# Design review: a nanobody against a KTSC domain protein

The target is a KTSC domain-containing protein from Sphingomonadaceae, and the sequence used here may cover just one domain of it.

Target sequence: MPSSVIRRFDYDERDQRLDIEFVSGNRYSYHQVPARIATALRAATSKGSFFNRRIRDHFAFTRREAD

Starting nanobody (VHH): QVQLVESGGGLVQAGGSLRLSCAVSGRISSNQAMGWFRQAPGKEREFVATIAGINSYALYADSVKGRFTISRDTAKNMVFLQMNSLKIEDTALYYCAVNRNRFGPLDTKASEYEYWGQGTQVTVSS

Backbone model:
């Protein structure tokens, strides 16, 4: 299973931050993500494929701390 | 071989401003984050700020948010730290550093940085 399989995500429009939890358990925040990218991710048939094409290596990201 | 040289440190009164510069000689990837750390006498080195190579997103330690601004000039291989509203507790040796990861998450831990400068002293007086 690729590490890019998304379990859940949330987008904070004010901060332009896309928070993604992968099925691996890894949690990351992607920063300065335009709302159109988040909308397209939500609509994507394959969210993992969209992530690899449009998000991975395109935006700075941070590790989310547990709880 | 990569070398980092900090400059711009000095003595400044509390409430004042200072701008630090860091020049990188040698090759690093434009995607590698660069950051500033500081070490006061008798204390451990602490994170101050870091800036991503991609889209220039920046993180700051809580103690400096709103007062310090990190920026970079990727074409000139330079990173800067604008320090405003300086406090006595900002007194420290300030280090520039380059993150080891090209495409990893932006990180605040000193162990994730591979190249370091010699430091520039900032002294804030009352």
């Amino acid at each position: 299973m690729p590490s890019s399989v998304i379990r859940r995500f949330d987008y904070d429009e004010r901060d332009q931050r896309l928070d993604i939890e992968f099925v691996s358990g890894n949690r990351y925040s992607y920063h300065q993500v335009p709302a159109r990218i988040a909308t397209a991710l939500r609509a994507a048939t394959s969210k993992g494929s969209f992530f690899n094409r449009r998000i991975r290596d395109h935006f700075a990201f941070t590790r989310r701390e547990a709880d | 071989q990569v070398q980092l040289v900090e400059s711009g440190g000095g003595l400044v009164q509390a409430g004042g401003s200072l701008r630090l510069s860091c020049a990188v000689s040698g090759r690093i990837s434009s995607n590698q984050a660069m950051g500033w750390f500081r070490q006061a006498p008798g204390k451990e080195r602490e994170f101050v700020a870091t800036i991503a190579g991609i889209n220039s997103y920046a993180l700051y330690a809580d103690s400096v948010k709103g007062r310090f601004t990190i920026s970079r000039d990727t074409a000139k291989n330079m990173v800067f730290l604008q320090m405003n509203s300086l406090k006595i507790e900002d007194t420290a040796l300030y280090y520039c550093a380059v993150n080891r990861n090209r495409f990893g998450p932006l990180d605040t831990k000193a162990s994730e940085y591979e190249y370091w400068g010699q430091g520039t002293q900032v002294t804030v007086s009352s």

The site centres on a target loop, including D57 to A60, that runs into a strand at F61, T62 and R63. Target H31 and Q32 form a neighbouring patch. In the starting binder's CDR2, I54 rests on the loop, N55 and Y57 hydrogen-bond to the patch, and L59 touches target T62. In CDR3, F103 meets target D57, P105 lies along the strand, and L106 pairs its backbone with that of target F61.

Numbering is sequential along each chain and follows no antibody scheme. All structures and binding changes come from a computational model assessing predicted interfaces, not from measurement. Each round mutates the best design so far, called the reference.

## 1. I54R/P105A

Binder I54 lies against target H58 and F59, and P105 against target F61, T62 and R63. In our computational screen, I54R/P105A is predicted to strengthen binding, and the variant becomes the reference.

The pose shifts. R54 hydrogen-bonds to the target D57 backbone, while A105 touches only F61. Binder G104 gains a backbone hydrogen bond with target F61, and F103 and L106 reach target R56 and A60 respectively, although N55 loses some contacts. Removing proline may let CDR3 pair better with the strand, but either mutation could supply the gain.

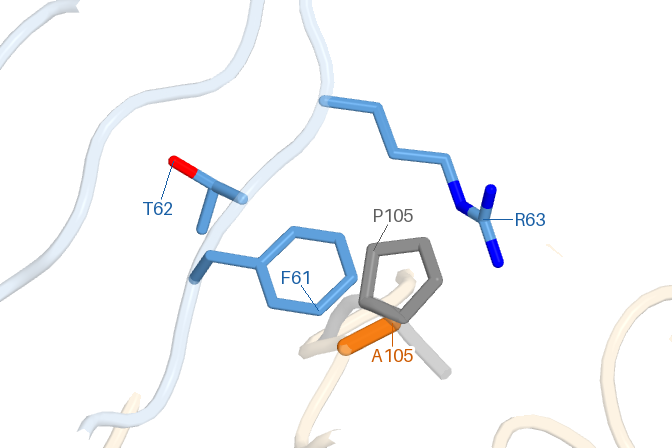
P105A beside target F61, T62 and R63, with the old side chain gray, the new one orange and target residues blue. Dashes in these pictures mark polar contacts in a single prediction; the discussion ignores those that don't recur across predictions.

## 2. G104P/D107N

Binder G104 bonds to the target F61 backbone, and D107 forms a salt bridge with target R63. If we introduce G104P/D107N, the prediction is much looser binding, so the reference stands.

The model finds no reliable pose. Proline restricts the backbone and lacks an amide hydrogen, while asparagine removes the bridging charge, so both could undermine the hold on the strand.

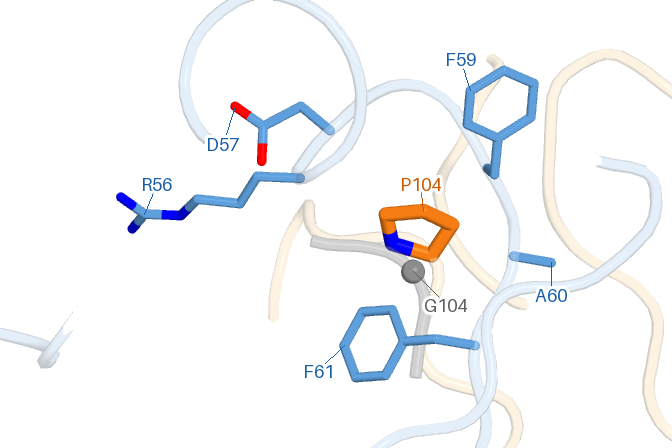
G104P with target R56, D57, F59, A60 and F61.

## 3. E112R

Binder E112 also forms a salt bridge with target R63. Next to the reference, the E112R variant is predicted to bind better, and it is carried forward.

R112 lies against R63, bringing two positive charges together, and binder F103 loses contact with target R56. Arginines can stack, but these contacts do not explain the gain.

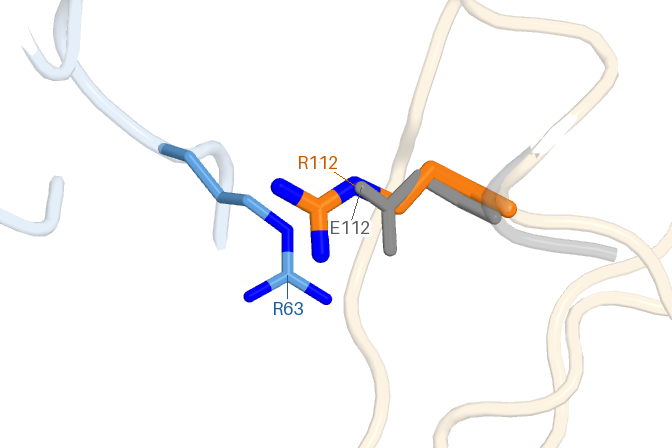
E112R beside target R63.

## 4. N101S/F103Y

Binder N101 only grazes target F61 and R63, while F103 rests on target D57. With N101S/F103Y, the modelled complex stays about as strong as before, and neither mutation is kept.

S101 remains peripheral. Y103 retains D57 and adds target M1 and R56, contacts that apparently contribute little.

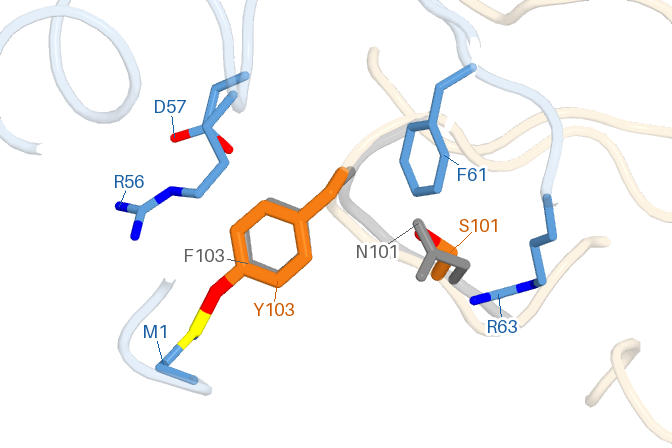
N101S/F103Y with target M1, R56, D57, F61 and R63.

## 5. A52Q/Y57I

Binder A52 is just within reach of target A60. Y57 hydrogen-bonds to target H31 and leans on both H31 and Q32. Of the reference and the A52Q/Y57I variant, the better predicted binder is the reference, by far.

No dependable pose emerges. Glutamine may be too large for position 52, and isoleucine cannot make tyrosine's hydrogen bond, but their effects cannot be separated.

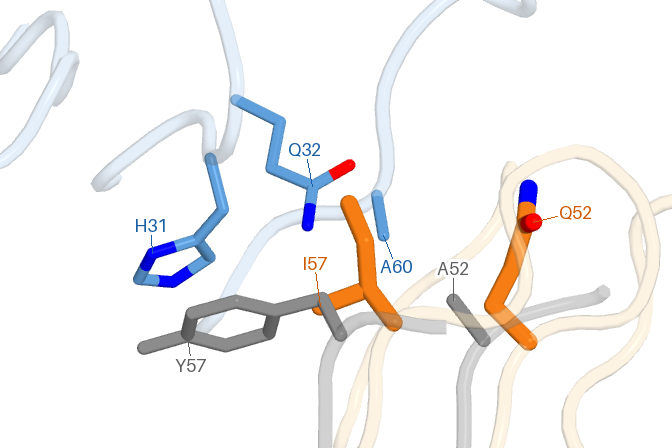
A52Q/Y57I with target H31, Q32 and A60.

## 6. A105I/D107W

Binder A105 touches target F61, and D107 pairs with the charge of target R63. Our screen predicts that A105I/D107W greatly weakens binding, so the reference is retained.

The variant cannot be placed with confidence. Two bulkier side chains may crowd the strand, and tryptophan cannot form the salt bridge.

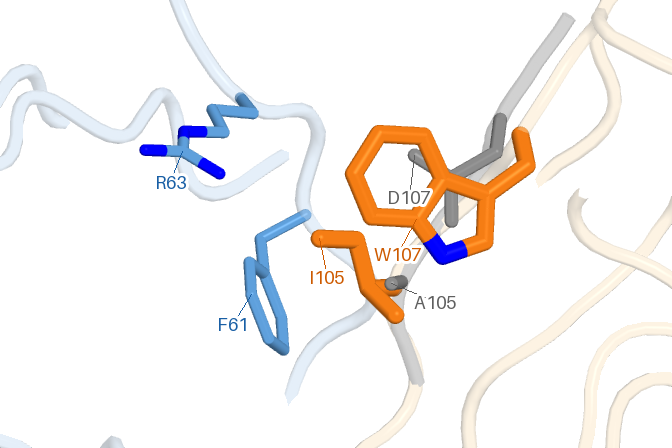
A105I/D107W beside target F61 and R63.

## 7. F103D/L106F

Binder F103 contacts target D57. L106 sits against target A60 and T62 and bonds to the F61 backbone. If we introduce F103D/L106F, we expect far looser binding, and the pair is dropped.

There is no trustworthy pose to inspect. Aspartate at 103 could repel target D57, while a rigid ring at 106 could disturb the backbone pairing.

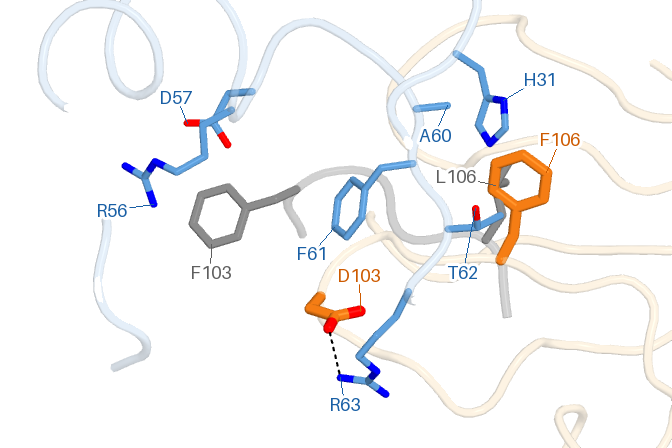
F103D/L106F with target residues including R56, D57, A60, F61 and T62.

## 8. Y57F/F103Y

Binder Y57 covers target H31 and Q32, with a hydrogen bond to H31, and F103 meets target D57. Next to the reference, the Y57F/F103Y variant is computed to bind about equally well and is not adopted.

F57 keeps the packing without the hydrogen bond, and Y103 again adds target M1 and R56. Unless the two effects cancel, the Y57 hydroxyl seems dispensable.

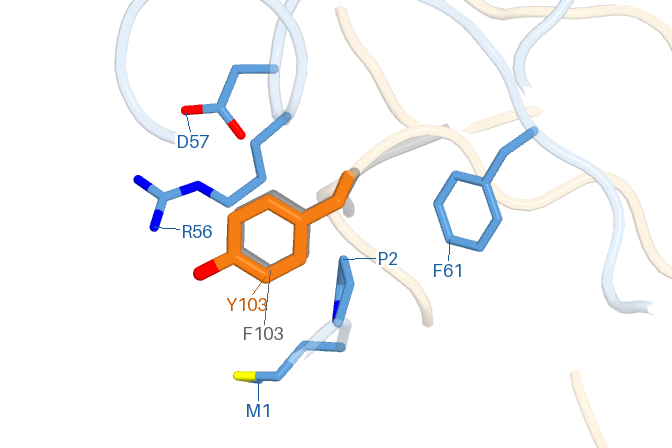
F103Y with target M1, P2, R56, D57 and F61.

## 9. D107Y

Binder D107 both packs against target R63 and forms a salt bridge with it. Owing to D107Y, the modelled complex weakens sharply, so D107 stays.

Y107 still touches R63 but offers no opposite charge. Binder N55 loses its bond to target Q32, and R112 its packing against R63. New contacts from binder N31 to target H58 and F103 to target R56 do not compensate. This single mutation suggests that the salt bridge matters, which may also bear on rounds 2 and 6.

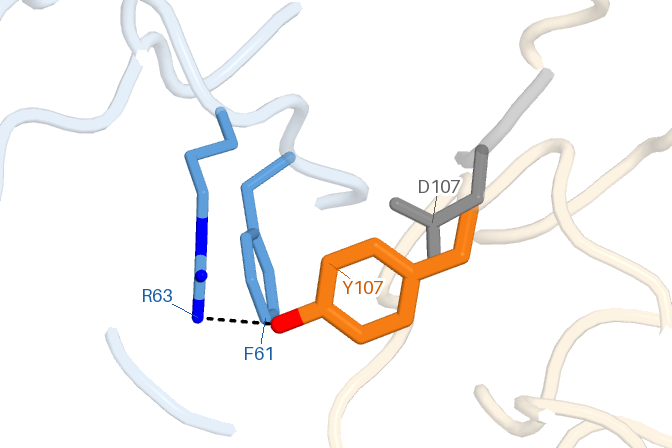
D107Y beside target F61 and R63.

## 10. S56G

Binder S56 only brushes target Q32. Of the reference and the S56G variant, neither is predicted to be clearly the better binder, so serine remains.

G56 makes no consistent target contact, while binder F103 regains target R56. The serine side chain appears to add little in this setting.

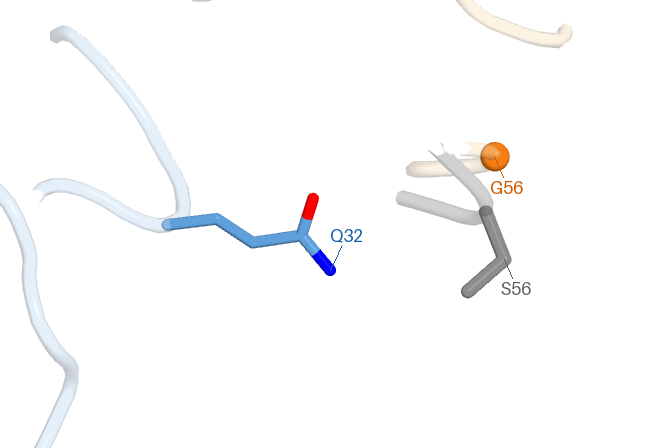
S56G near target Q32.

## 11. F103T/L106I

Binder F103 rests on target D57, while L106 contacts target A60 and T62 and pairs with the F61 backbone. In our screen, F103T/L106I is predicted to weaken binding, and the reference holds.

T103 still touches D57, and I106 keeps leucine's contacts and adds packing against F61. However, binder D107 loses its packing against target R63. The β-branched side chains may alter how CDR3 sits, though neither can be blamed alone.

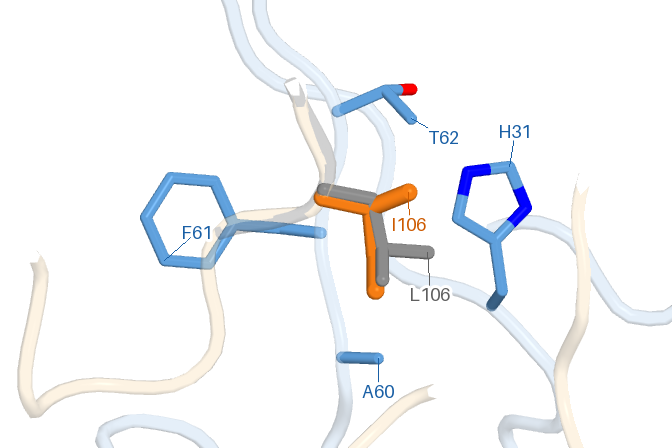
L106I with target H31, A60, F61 and T62.

## 12. N55R/Y57T

Binder N55 touches and hydrogen-bonds to target Q32, while Y57 bonds to target H31 and lies against both residues. If we introduce N55R/Y57T, the prediction is tighter binding, making this the new reference.

R55 extends across target Q32, P34 and F59, despite nearing the positive R36, and T57 takes over the bond to Q32. Binder R54 gains a backbone bond with target H58, N31 meets target D57, and F103 reaches target R56. Arginine's long side chain plausibly links the patch and loop, seating CDR2 more fully.

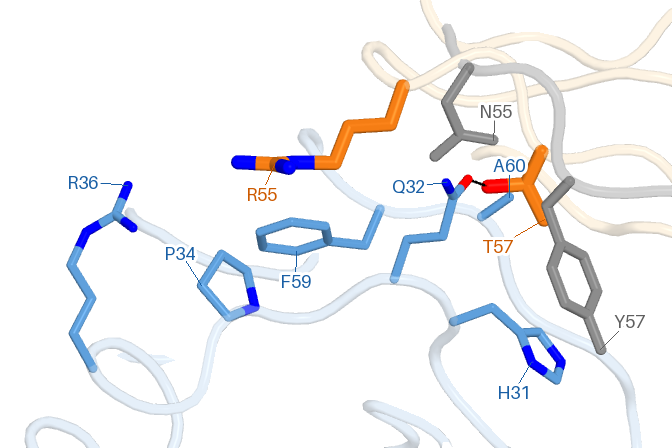
N55R/Y57T with target H31, Q32, P34, R36, F59 and A60.

## 13. R55N/S56G

Binder R55 spans target Q32, P34 and F59 near R36, whereas S56 scarcely meets Q32. Next to the reference, the R55N/S56G variant is predicted to bind far worse and is set aside.

N55 offers only a hydrogen bond to Q32. Binder R54 loses its backbone bond and packing with target H58, and N31 leaves target D57. Since S56G was neutral earlier, losing arginine is the likelier cause, although glycine could behave differently beside T57.

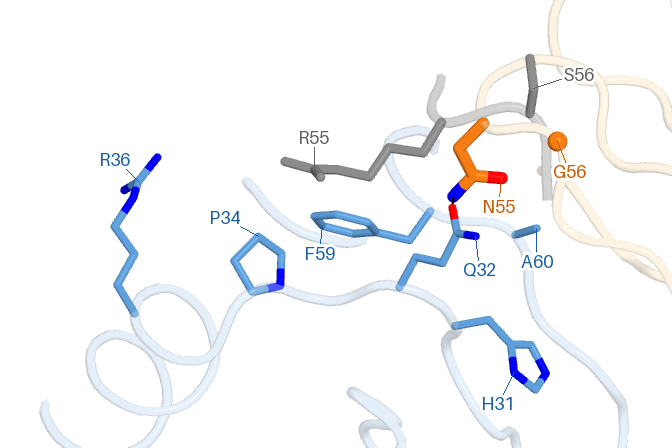
R55N/S56G with target H31, Q32, P34, R36, F59 and A60.

## 14. G53P/G104I

Binder G53 lightly touches target H58 and A60, and G104 pairs with the target F61 backbone. With G53P/G104I, the complex is expected to remain about as strong, leaving the reference unchanged.

P53 has no stable contact. I104 keeps the backbone bond and lies along target D57 through A60. Binder R55 gains a bond to the target H58 backbone, but R54 loses its backbone bond and packing there, and N31 loses target D57. Gains and losses may balance.

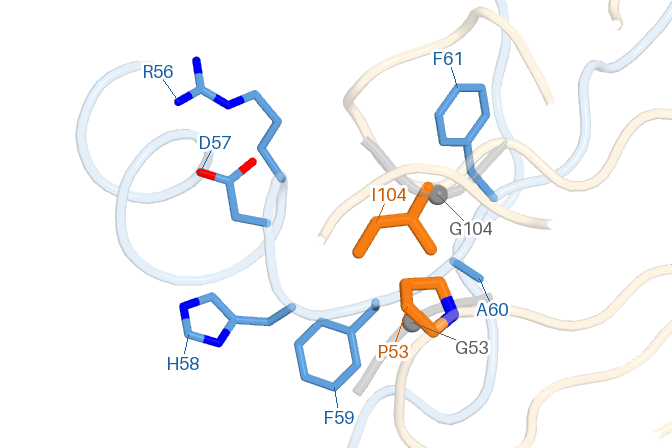
G53P/G104I with target R56 through F61.

## 15. T57Y

Binder T57 hydrogen-bonds to target Q32. Between the reference and the T57Y variant, the model favors neither, so T57 is kept.

Y57 lies against target H31 and Q32, while binder R55 loses its contacts with target P34 and F59 and its proximity to R36. Because restoring tyrosine changes the outcome so little, N55R probably accounts for the gain in round 12, though that packing alone cannot explain it.

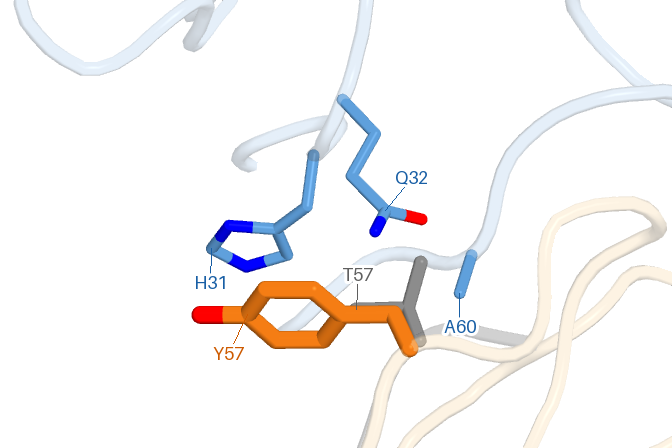
T57Y with target H31, Q32 and A60.

## 16. G53W/F103E

Binder G53 sits at the edge of target H58 and A60, and F103 contacts target R56 and D57. Our screen predicts that G53W/F103E weakens binding severely, and neither is retained.

No convincing pose results. Tryptophan may not fit at 53, and glutamate, like aspartate in round 7, could repel target D57.

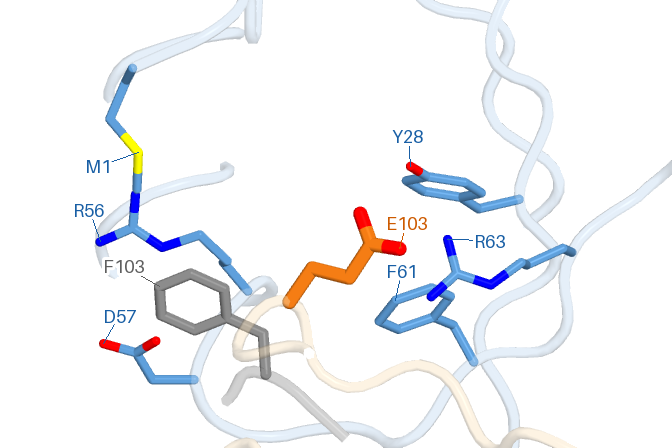
F103E laid onto the reference pose, with target M1, Y28, R56, D57, F61 and R63.

## 17. A105P/R112G

Binder A105 touches target F61, and R112 lies against the like-charged target R63. If we introduce A105P/R112G, we expect much looser binding, so the reference stands.

The model cannot settle on a pose. Proline was accommodated in the starting design but may conflict with the shifted CDR3, while glycine removes the side chain facing R63. Either could be responsible.

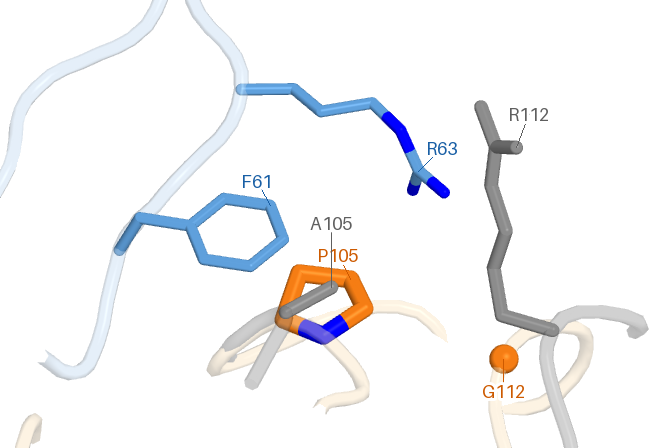
A105P/R112G beside target F61 and R63.

## The final design and what the target wants

The best design is the round 12 variant, carrying I54R/N55R/Y57T/P105A/E112R from rounds 1, 3 and 12. It is predicted to bind far better than the start, with moderate confidence in its modelled interface.

Final sequence: QVQLVESGGGLVQAGGSLRLSCAVSGRISSNQAMGWFRQAPGKEREFVATIAGRRSTALYADSVKGRFTISRDTAKNMVFLQMNSLKIEDTALYYCAVNRNRFGALDTKASRYEYWGQGTQVTVSS

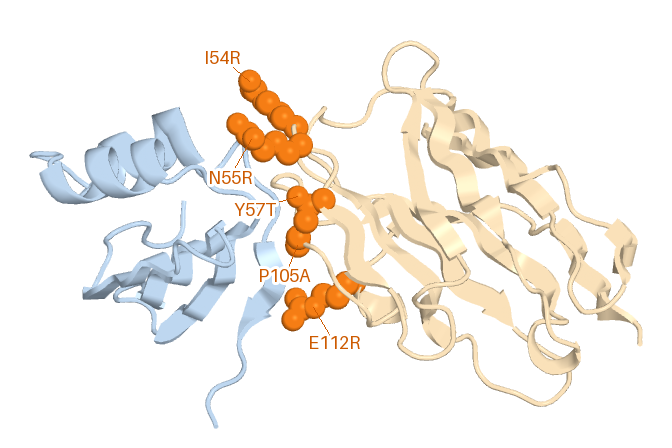
The final complex, with the target pale blue, the binder pale orange and side chains that differ from the start as orange spheres.

The predictions favor a CDR3 that pairs with the target F61 backbone through binder positions 104 and 106 and presents aspartate at 107 to target R63. Alanine at 105 and leucine at 106 suit this arrangement, although neither was varied alone. Position 103 does best with an aromatic ring against target D57. At 112, arginine is preferred to glutamate for reasons the contacts leave unclear.

In CDR2, the predictions favor long arginine side chains at 55, beside target Q32, and less certainly at 54, beside target D57 and H58. Binder position 57 accepts threonine or an aromatic residue in the backgrounds tried.

The clearest thing to avoid is replacing binder D107. Paired mutations also argue, more tentatively, against acids at 103, proline at 104 or 105, larger side chains at 52 or 105, tryptophan at 53, and phenylalanine or isoleucine at 106. Extra contacts alone do not reliably improve predicted binding, so preserve the backbone pairing and the D107 salt bridge first.